Designing an antibody Fv against toxin YoeB

How can an antibody grip a surface that mixes exposed backbone, greasy side chains and negative charge? This site on toxin YoeB from Candidatus Daviesbacteria posed all three demands. Its N-terminal loop offered peptide groups for hydrogen bonding, a nearby helix set hydrophobic residues among glutamates, and a second loop carried methionine beside aspartate.

Target sequence: MNLDPLRPKTVKYLQNHNLTTKFEKQVELLLRDFRHPGLHNELLEPKEFGVRSFRINRSYRALFIYDQDMDTIRIVKITKHYQ

Starting Fv: VH: QVQLQQSGADLVRPGASVKLSCTASGFTSTKPVMHWVKQRPEQGLEWIGRIDLGKGNKKYAPKFQDKATLTADTSSNTAYLQLSSLTSEDTAVYYCGRNDDLDSWGQGTTLTVSS VL: DIVMTQSQKLMSTSVGDRVSITCKASQIAVKRVAWYQQKPGQSPKPLIYLRKQRYTGVPDRFTGSGSGTDFTLTINNVQSDDLADYFCLQYLHIPQTFGAGTKLELK

Backbone model:
């Protein structure tokens, strides 16, 4: 399983919020076990767009798309989780 | 132990095409993902692409998208690299490698493009 | 494309020394870094995968380390058989990319 390169904006966002280390840990889990319970991997509405999220920490999530045919992850953005 | 056997050295003319082969043996129950790598003394190692012998899906480096075509024969565990419209820049040693971490390498195939 | 930079192109050493070969990625590699040894006229030999895991048969004097974008291959107690070119690879991002290599030679 591969990861598309992160956009510069995403890299900067992770650095600015001190998320880089935890993000790397969670991506490693995702690459080894797509359904690992610690990810809280969820398919978002509208489900037909195929956008998923995984937990970085209790305040932040990563939105991503998984291309099953290419076996590749693309990070769309990092977002705060309010609730 | 997995072994990768590549086709022999080839001398070809500019504008021609060539098809290089790599056959995997001694591996376990899963079909390998086969990668191709180009090596030139001045340019180092360049990743060309990969083909999954199980699923048949392919990925290419953008630089090689219009130069290389990856195919496979899953019954013989053989991957092929076809190079088209050959120029002197295609003169190199070409390696196949198993899986994303390239945990086995073929012996290399020397391709010489000369008039 | 992710650039893997090996800043040392040539390193001179003596038998018994410790040497460290560095590789810097232009973006996070999430432990997906490997190291290879290549001698003239030979195929690359795999040494390290997943940043720090040795392949079977690789002596324990070869160690991999690093995090984020900074990775190191350390050779303890250098032997004459260790004189070769050494390359890093990142295999997380497409295209996969190699460092330009570091040649290890005797003083």
């Amino acid at each position: 399983m591969n990861l598309d390169p992160l956009r510069p904006k995403t890299v900067k966002y992770l650095q600015n919020h001190n998320l880089t280390t935890k993000f790397e840990k969670q991506v490693e889990l995702l690459l080894r076990d797509f359904r690992h319970p610690g990810l809280h991997n969820e398919l978002l509405e509208p489900k037909e767009f195929g956008v998923r999220s995984f937990r970085i920490n209790r305040s932040y999530r990563a939105l991503f798309i998984y291309d099953q045919d290419m076996d590749t992850i693309r990070i769309v953005k990092i977002t705060k989780h309010y609730q | 132990q997995v072994q990768l056997q590549q086709s022999g050295a080839d001398l070809v003319r500019p504008g021609a095409s060539v098809k290089l082969s790599c056959t995997a043996s001694g591996f376990t129950s899963t079909k390998p993902v086969m990668h191709w790598v180009k090596q030139r003394p001045e340019q180092g190692l360049e990743w060309i692409g990969r083909i999954d012998l199980g699923k048949g899906n392919k990925k290419y480096a953008p630089k090689f998208q219009d130069k290389a075509t990856l195919t496979a024969d899953t019954s013989s565990n053989t991957a092929y690299l076809q190079l088209s419209s050959l120029t002197s820049e295609d003169t190199a040693v070409y390696y196949c490698g198993r899986n994303d971490d390239l945990d086995s390498w073929g012996q290399g195939t020397t391709l010489t493009v000369s008039s | 494309d992710i650039v893997m930079t090996q800043s040392q192109k040539l390193m001179s050493t003596s038998v018994g020394d410790r040497v460290s070969i560095t590789c810097k990625a232009s973006q996070i590699a999430v432990k997906r870094v490997a190291w290879y040894q290549q001698k003239p006229g030979q195929s690359p030999k795999p040494l390290i995968y997943l940043r720090k895991q040795r392949y079977t048969g690789v002596p324990d004097r070869f160690t991999g380390s690093g995090s984020g974008t900074d990775f190191t291959l350390t050779i303890n107690n250098v032997q004459s058989d260790d004189l070769a070119d050494y390359f890093c690879l990142q295999y997380l991002h497409i295209p996969q990319t190699f460092g330009a290599g570091t040649k290890l030679e005797l003083k």

All structures and binding effects described here were computed, and none was measured. Numbering runs sequentially along each chain.

At the start, CDR-L3 lay along target N2, L3 and P5, CDR-L1 covered the helix from target F23 to L31, and CDR-H2 reached target N2, D69, M70 and T72. Each mutant was built on, and compared with, the best design so far, called the incumbent.

1. The heavy N57L mutant was predicted to bind about as tightly as the starting design, which remained the incumbent. In CDR-H2, asparagine had hydrogen-bonded to the backbone of target D69, whereas leucine only grazed target D69, M70 and D71. That bond apparently contributed little.

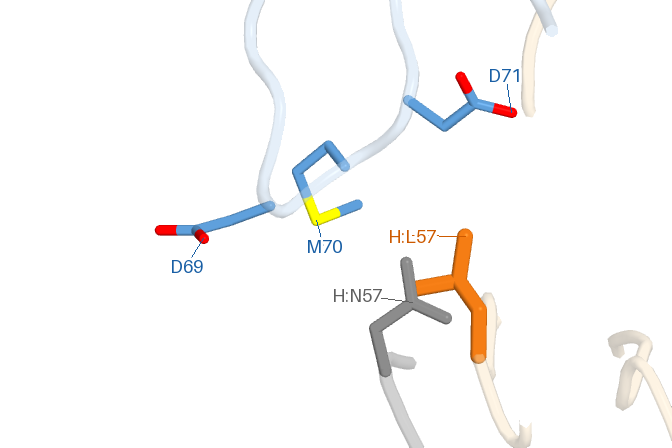
Heavy N57L beside target D69, M70 and D71, with the old side chain gray, the new one orange and the target residues blue. The close-ups each come from a single predicted structure, whose polar contacts are dashed; some don't hold up in repeat predictions, and the text doesn't count them.

2. Heavy N57F/light V30A was a probable impairment, and a large one. Heavy N57 had bonded to target D69, and light V30 in CDR-L1 had rested against target E24, V27 and E28. The mutant could not be placed reliably, so added bulk, lost helix packing or both could have been responsible.

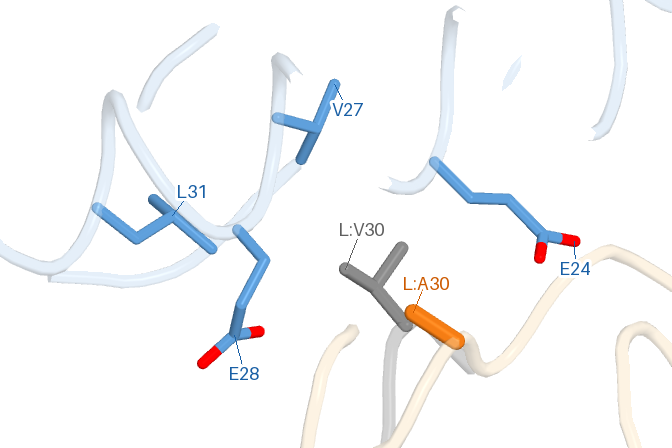
Light V30A with target E24, V27, E28 and L31.

3. Heavy D101N gained predicted affinity and became the incumbent. Neither residue at this CDR-H3 position held a steady contact with the target, so contacts did not explain the gain. Removing a negative charge may have suited the acidic site at a distance.

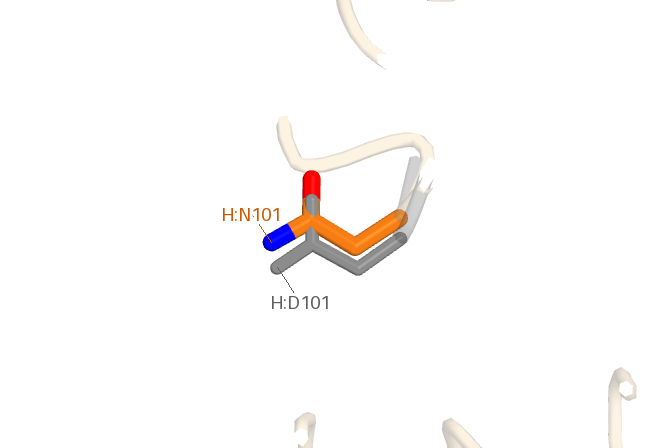
Heavy D101N, with no target residue near enough to draw.

4. With light I94L, computed affinity stayed flat, and the edit was not kept. Both isomers packed against target N2 from CDR-L3. A salt bridge appeared between light R32 and target E28, without evident net benefit.

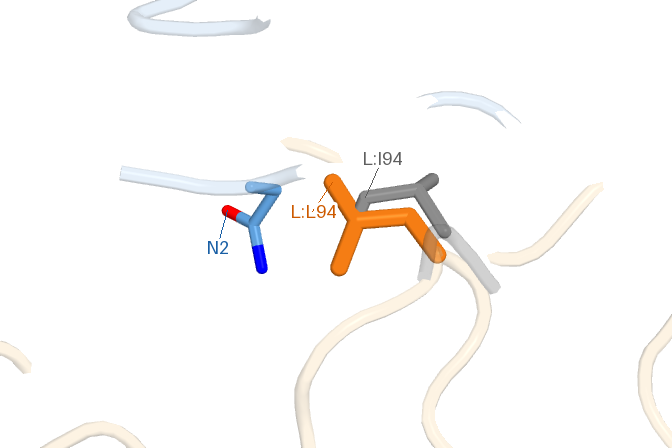
Light I94L next to target N2.

5. The light H93Y mutant was predicted to bind more tightly than the incumbent and replaced it. In CDR-L3, histidine had hydrogen-bonded to the backbone of target L3 and touched target L3 and P5. Tyrosine gave up the bond but lay across target L3, D4 and P5. A broad ring with a polar tip plausibly suited this partly greasy, partly charged stretch.

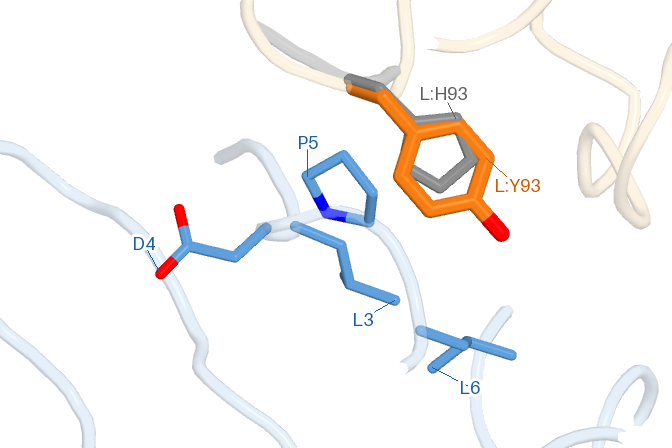
Light H93Y alongside target L3, D4, P5 and L6.

6. Light L92G probably impaired binding in the model. This CDR-L3 leucine had packed against target L3 and L31 while its backbone bonded to target N2 and L3. Glycine kept only the bond to target L3, and CDR-L1 lost some helix packing, although new contacts formed elsewhere. Glycine's flexibility may have loosened the loop.

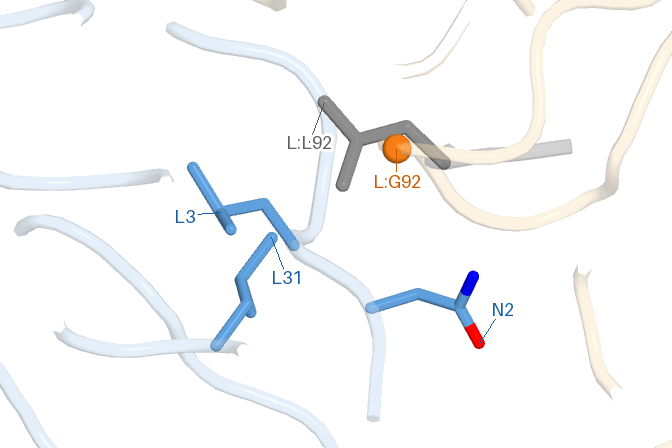
Light L92G with target N2, L3 and L31.

7. Heavy R50S/light Y91F roughly kept its predicted affinity, and the incumbent stood. Serine in CDR-H2 lost the arginine's hydrogen bond to target N2. Light position 91 bonded to the same residue through its backbone, an interaction that survived removal of the tyrosine hydroxyl.

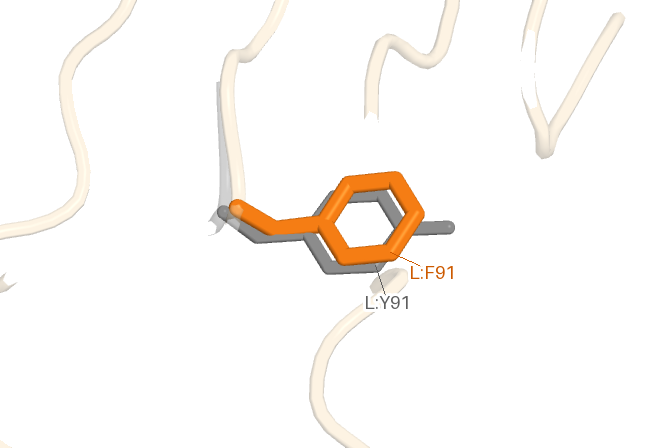
Light Y91F, with no target residue close enough to show.

8. Light L92F sent computed affinity sharply down. Leucine had fitted against target L3 and L31, but the phenylalanine mutant yielded no trustworthy complex. The rigid ring was perhaps too large for a place where the two backbones had to meet.

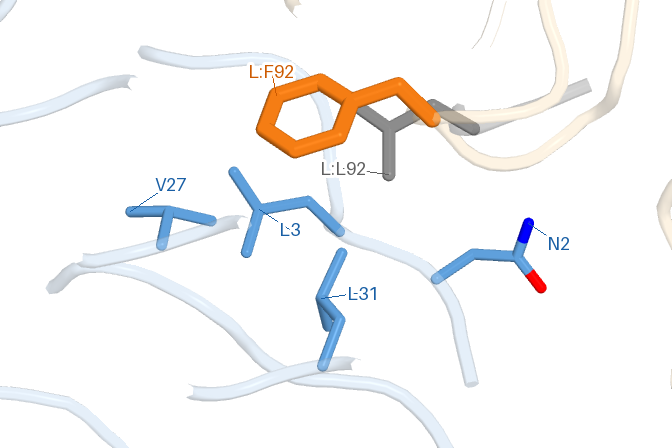
Light L92F among target N2, L3, V27 and L31.

9. The heavy R50F/light L92D mutant was predicted to bind far less tightly than the incumbent. It replaced an arginine bonded to target N2 and a leucine facing target L3 and L31, and its binding geometry was left uncertain. A carboxylate among leucines would be costly to bury, but neither edit was tested alone.

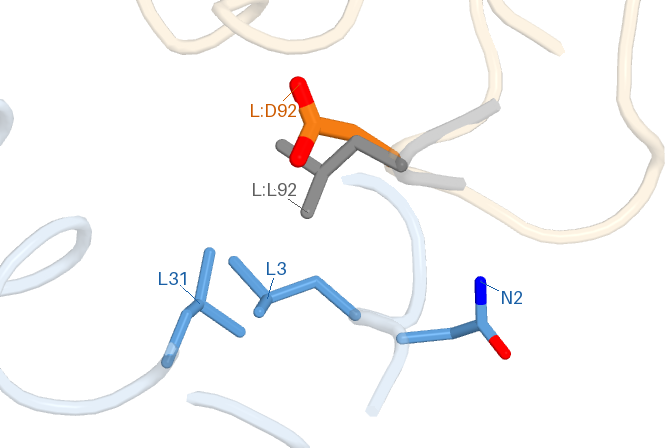
Light L92D, laid onto the earlier design's pose, with target N2, L3 and L31.

10. Light Y93R was a probable severe impairment. Tyrosine had covered target L3, D4 and P5, and with arginine no dependable arrangement emerged. Although target D4 offered an opposite charge, a flexible cation seemed a poor substitute for the phenol ring.

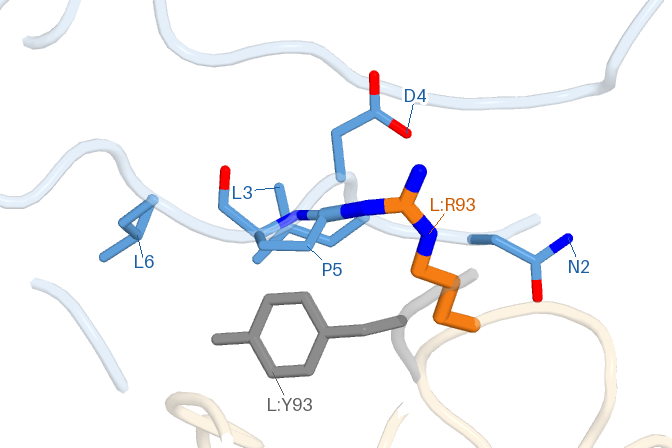
Light Y93R near target N2, L3, D4, P5 and L6.

11. Light Y93F lost a great deal of predicted affinity. Phenylalanine still covered target L3, D4 and P5, while light V30 lost its backbone bond to target E24 and its contact with target L31. The comparison pointed to the tyrosine hydroxyl, although the ring's contacts did not explain why it mattered so much.

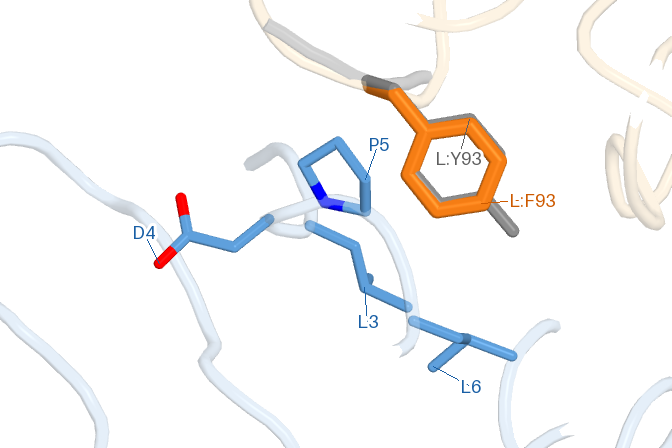
Light Y93F against target L3, D4, P5 and L6.

12. With light V30I/light I94M, computed affinity went down. Isoleucine still met target E24, V27 and E28 but lost the backbone bond to target E24 and the contact with target L31. Methionine stayed against target N2 and added a backbone bond to target L3, while light L92 stopped packing there. The larger side chains may have shifted the fit, but their effects could not be separated.

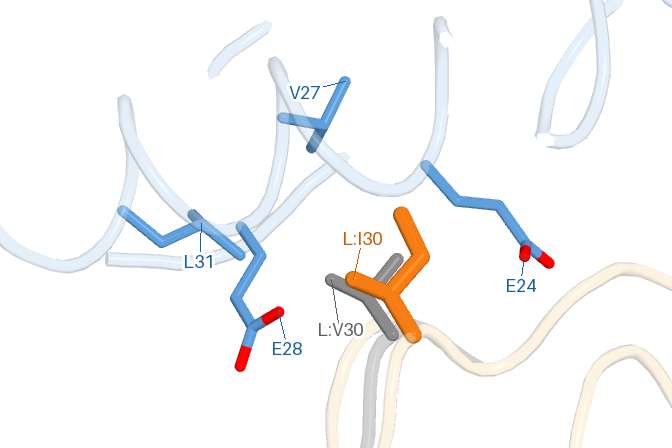
Light V30I facing target E24, V27, E28 and L31.

13. The light L92V mutant was expected to bind about as tightly as the incumbent, which was retained. Like glycine, valine lost the packing against target L3 and L31, yet it preserved the backbone bonds to both target N2 and L3. This suggested that holding the backbone in place mattered more than leucine's reach.

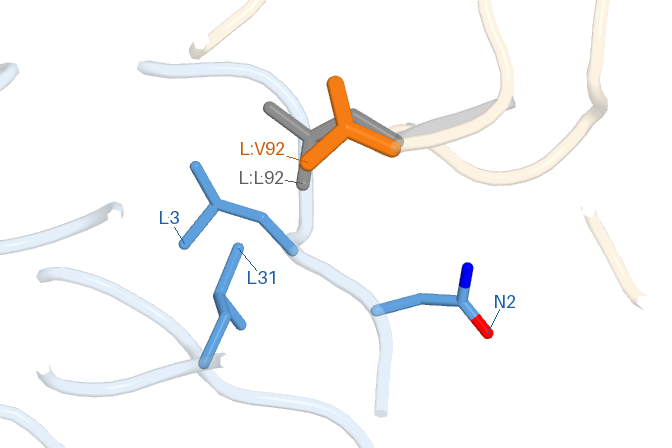
Light L92V with target N2, L3 and L31.

14. Heavy R50S alone was a probable wash and was not adopted. As in mutant 7, the hydrogen bond to target N2 vanished and serine found no lasting partner. The arginine's bond therefore seemed dispensable in this background.

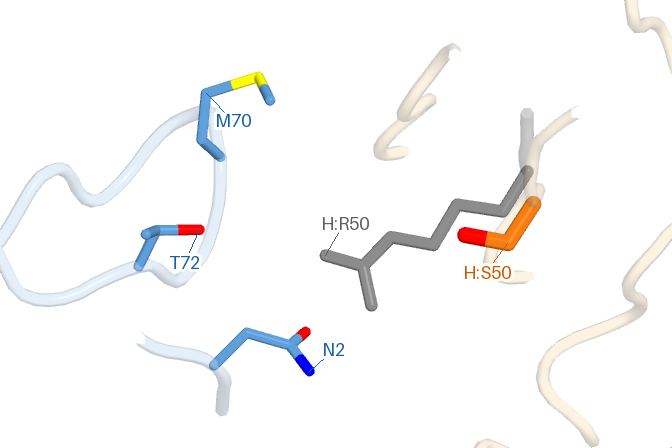
Heavy R50S near target N2, M70 and T72.

15. Light K31H lost predicted affinity. The CDR-L1 lysine had both packed against target E28 and formed a salt bridge with it. Histidine, shorter and mostly neutral, kept only the packing. The missing charge pair likely outweighed a new bond from the backbone of light G68 to target E24.

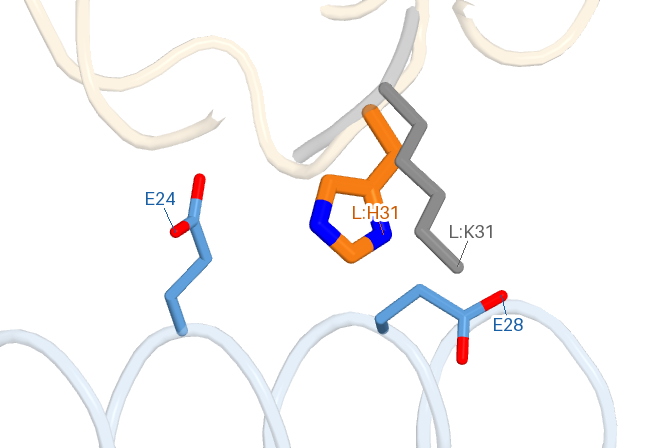
Light K31H beside target E24 and E28.

16. Light L92I left computed affinity level and the incumbent unchanged. Isoleucine preserved leucine's backbone bonds and its packing against target L3 and L31, and also touched target N2. A medium-sized aliphatic side chain again seemed sufficient.

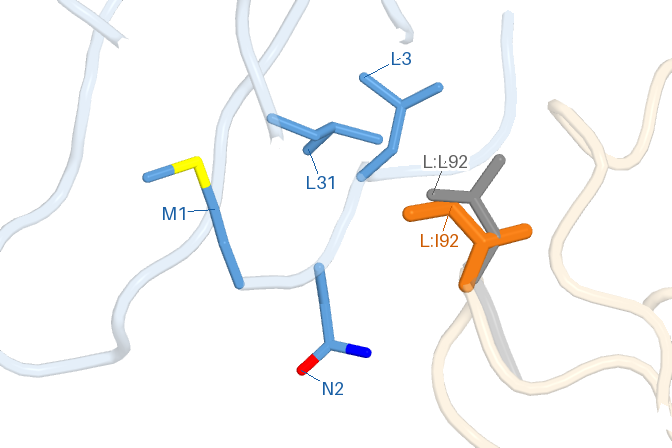
Light L92I with target M1, N2, L3 and L31.

17. The heavy D100Q/light I94T mutant was predicted to bind more tightly and became the incumbent. In CDR-H3, aspartate had only brushed target M1 and N2, whereas glutamine hydrogen-bonded to the backbone of target M1. Threonine remained against target N2 and added a backbone-to-backbone bond with target L3. Elsewhere, contacts formed with target T20, D69 and D71, while light V30 lost its bond to target E24 and its contact with target L31. A better hold on the N-terminus may explain the gain, but neither edit could be credited alone.

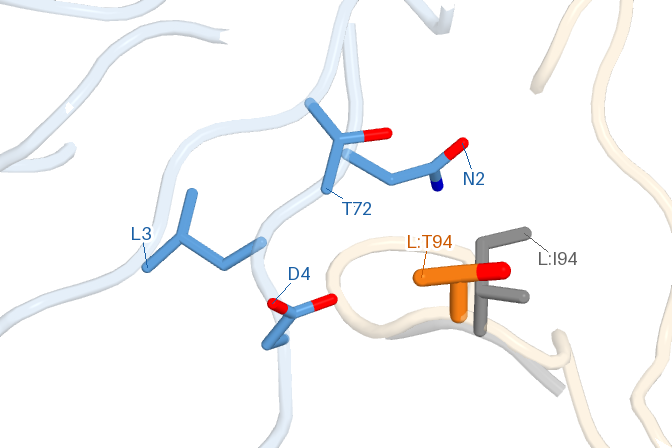
Light I94T with target N2, L3, D4 and T72.

The best design overall carried heavy D100Q/D101N and light H93Y/I94T. It was predicted to bind far better than the starting Fv, and its interface was modelled with confidence.

Final Fv: VH: QVQLQQSGADLVRPGASVKLSCTASGFTSTKPVMHWVKQRPEQGLEWIGRIDLGKGNKKYAPKFQDKATLTADTSSNTAYLQLSSLTSEDTAVYYCGRNQNLDSWGQGTTLTVSS VL: DIVMTQSQKLMSTSVGDRVSITCKASQIAVKRVAWYQQKPGQSPKPLIYLRKQRYTGVPDRFTGSGSGTDFTLTINNVQSDDLADYFCLQYLYTPQTFGAGTKLELK

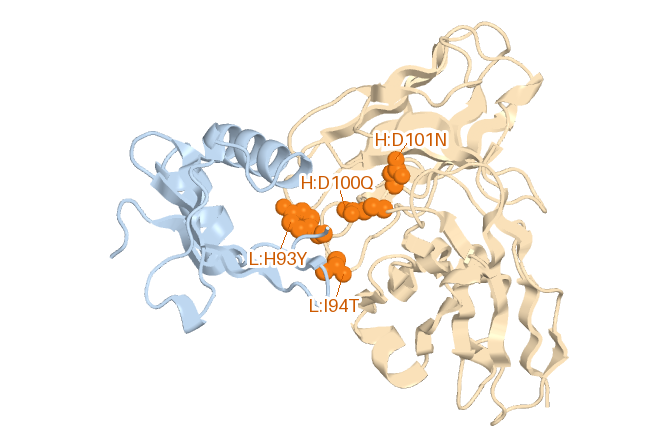
The whole final complex, with the target pale blue, the binder pale orange and the side chains that differ from the start as orange spheres.

The predictions favored a CDR-L3 paired backbone to backbone with the target's N-terminal loop. Light position 92 accepted leucine, isoleucine or valine, whereas glycine fared worse and phenylalanine far worse. Light position 93 preferred tyrosine over target L3, D4 and P5. Histidine was less favorable there, and arginine and even phenylalanine were strongly disfavored.

Along the helix, the predictions favored lysine at light position 31, opposite target E28. Valine was the safest choice at light position 30, although its replacements, like aspartate at light position 92, fared poorly in paired edits and were never tried alone.

In CDR-H3, neutral amides were favored over aspartates: asparagine at heavy position 101, and glutamine at heavy position 100 when accompanied by threonine at light position 94. CDR-H2 was more forgiving, with heavy R50S and heavy N57L each giving up a hydrogen bond at little predicted cost.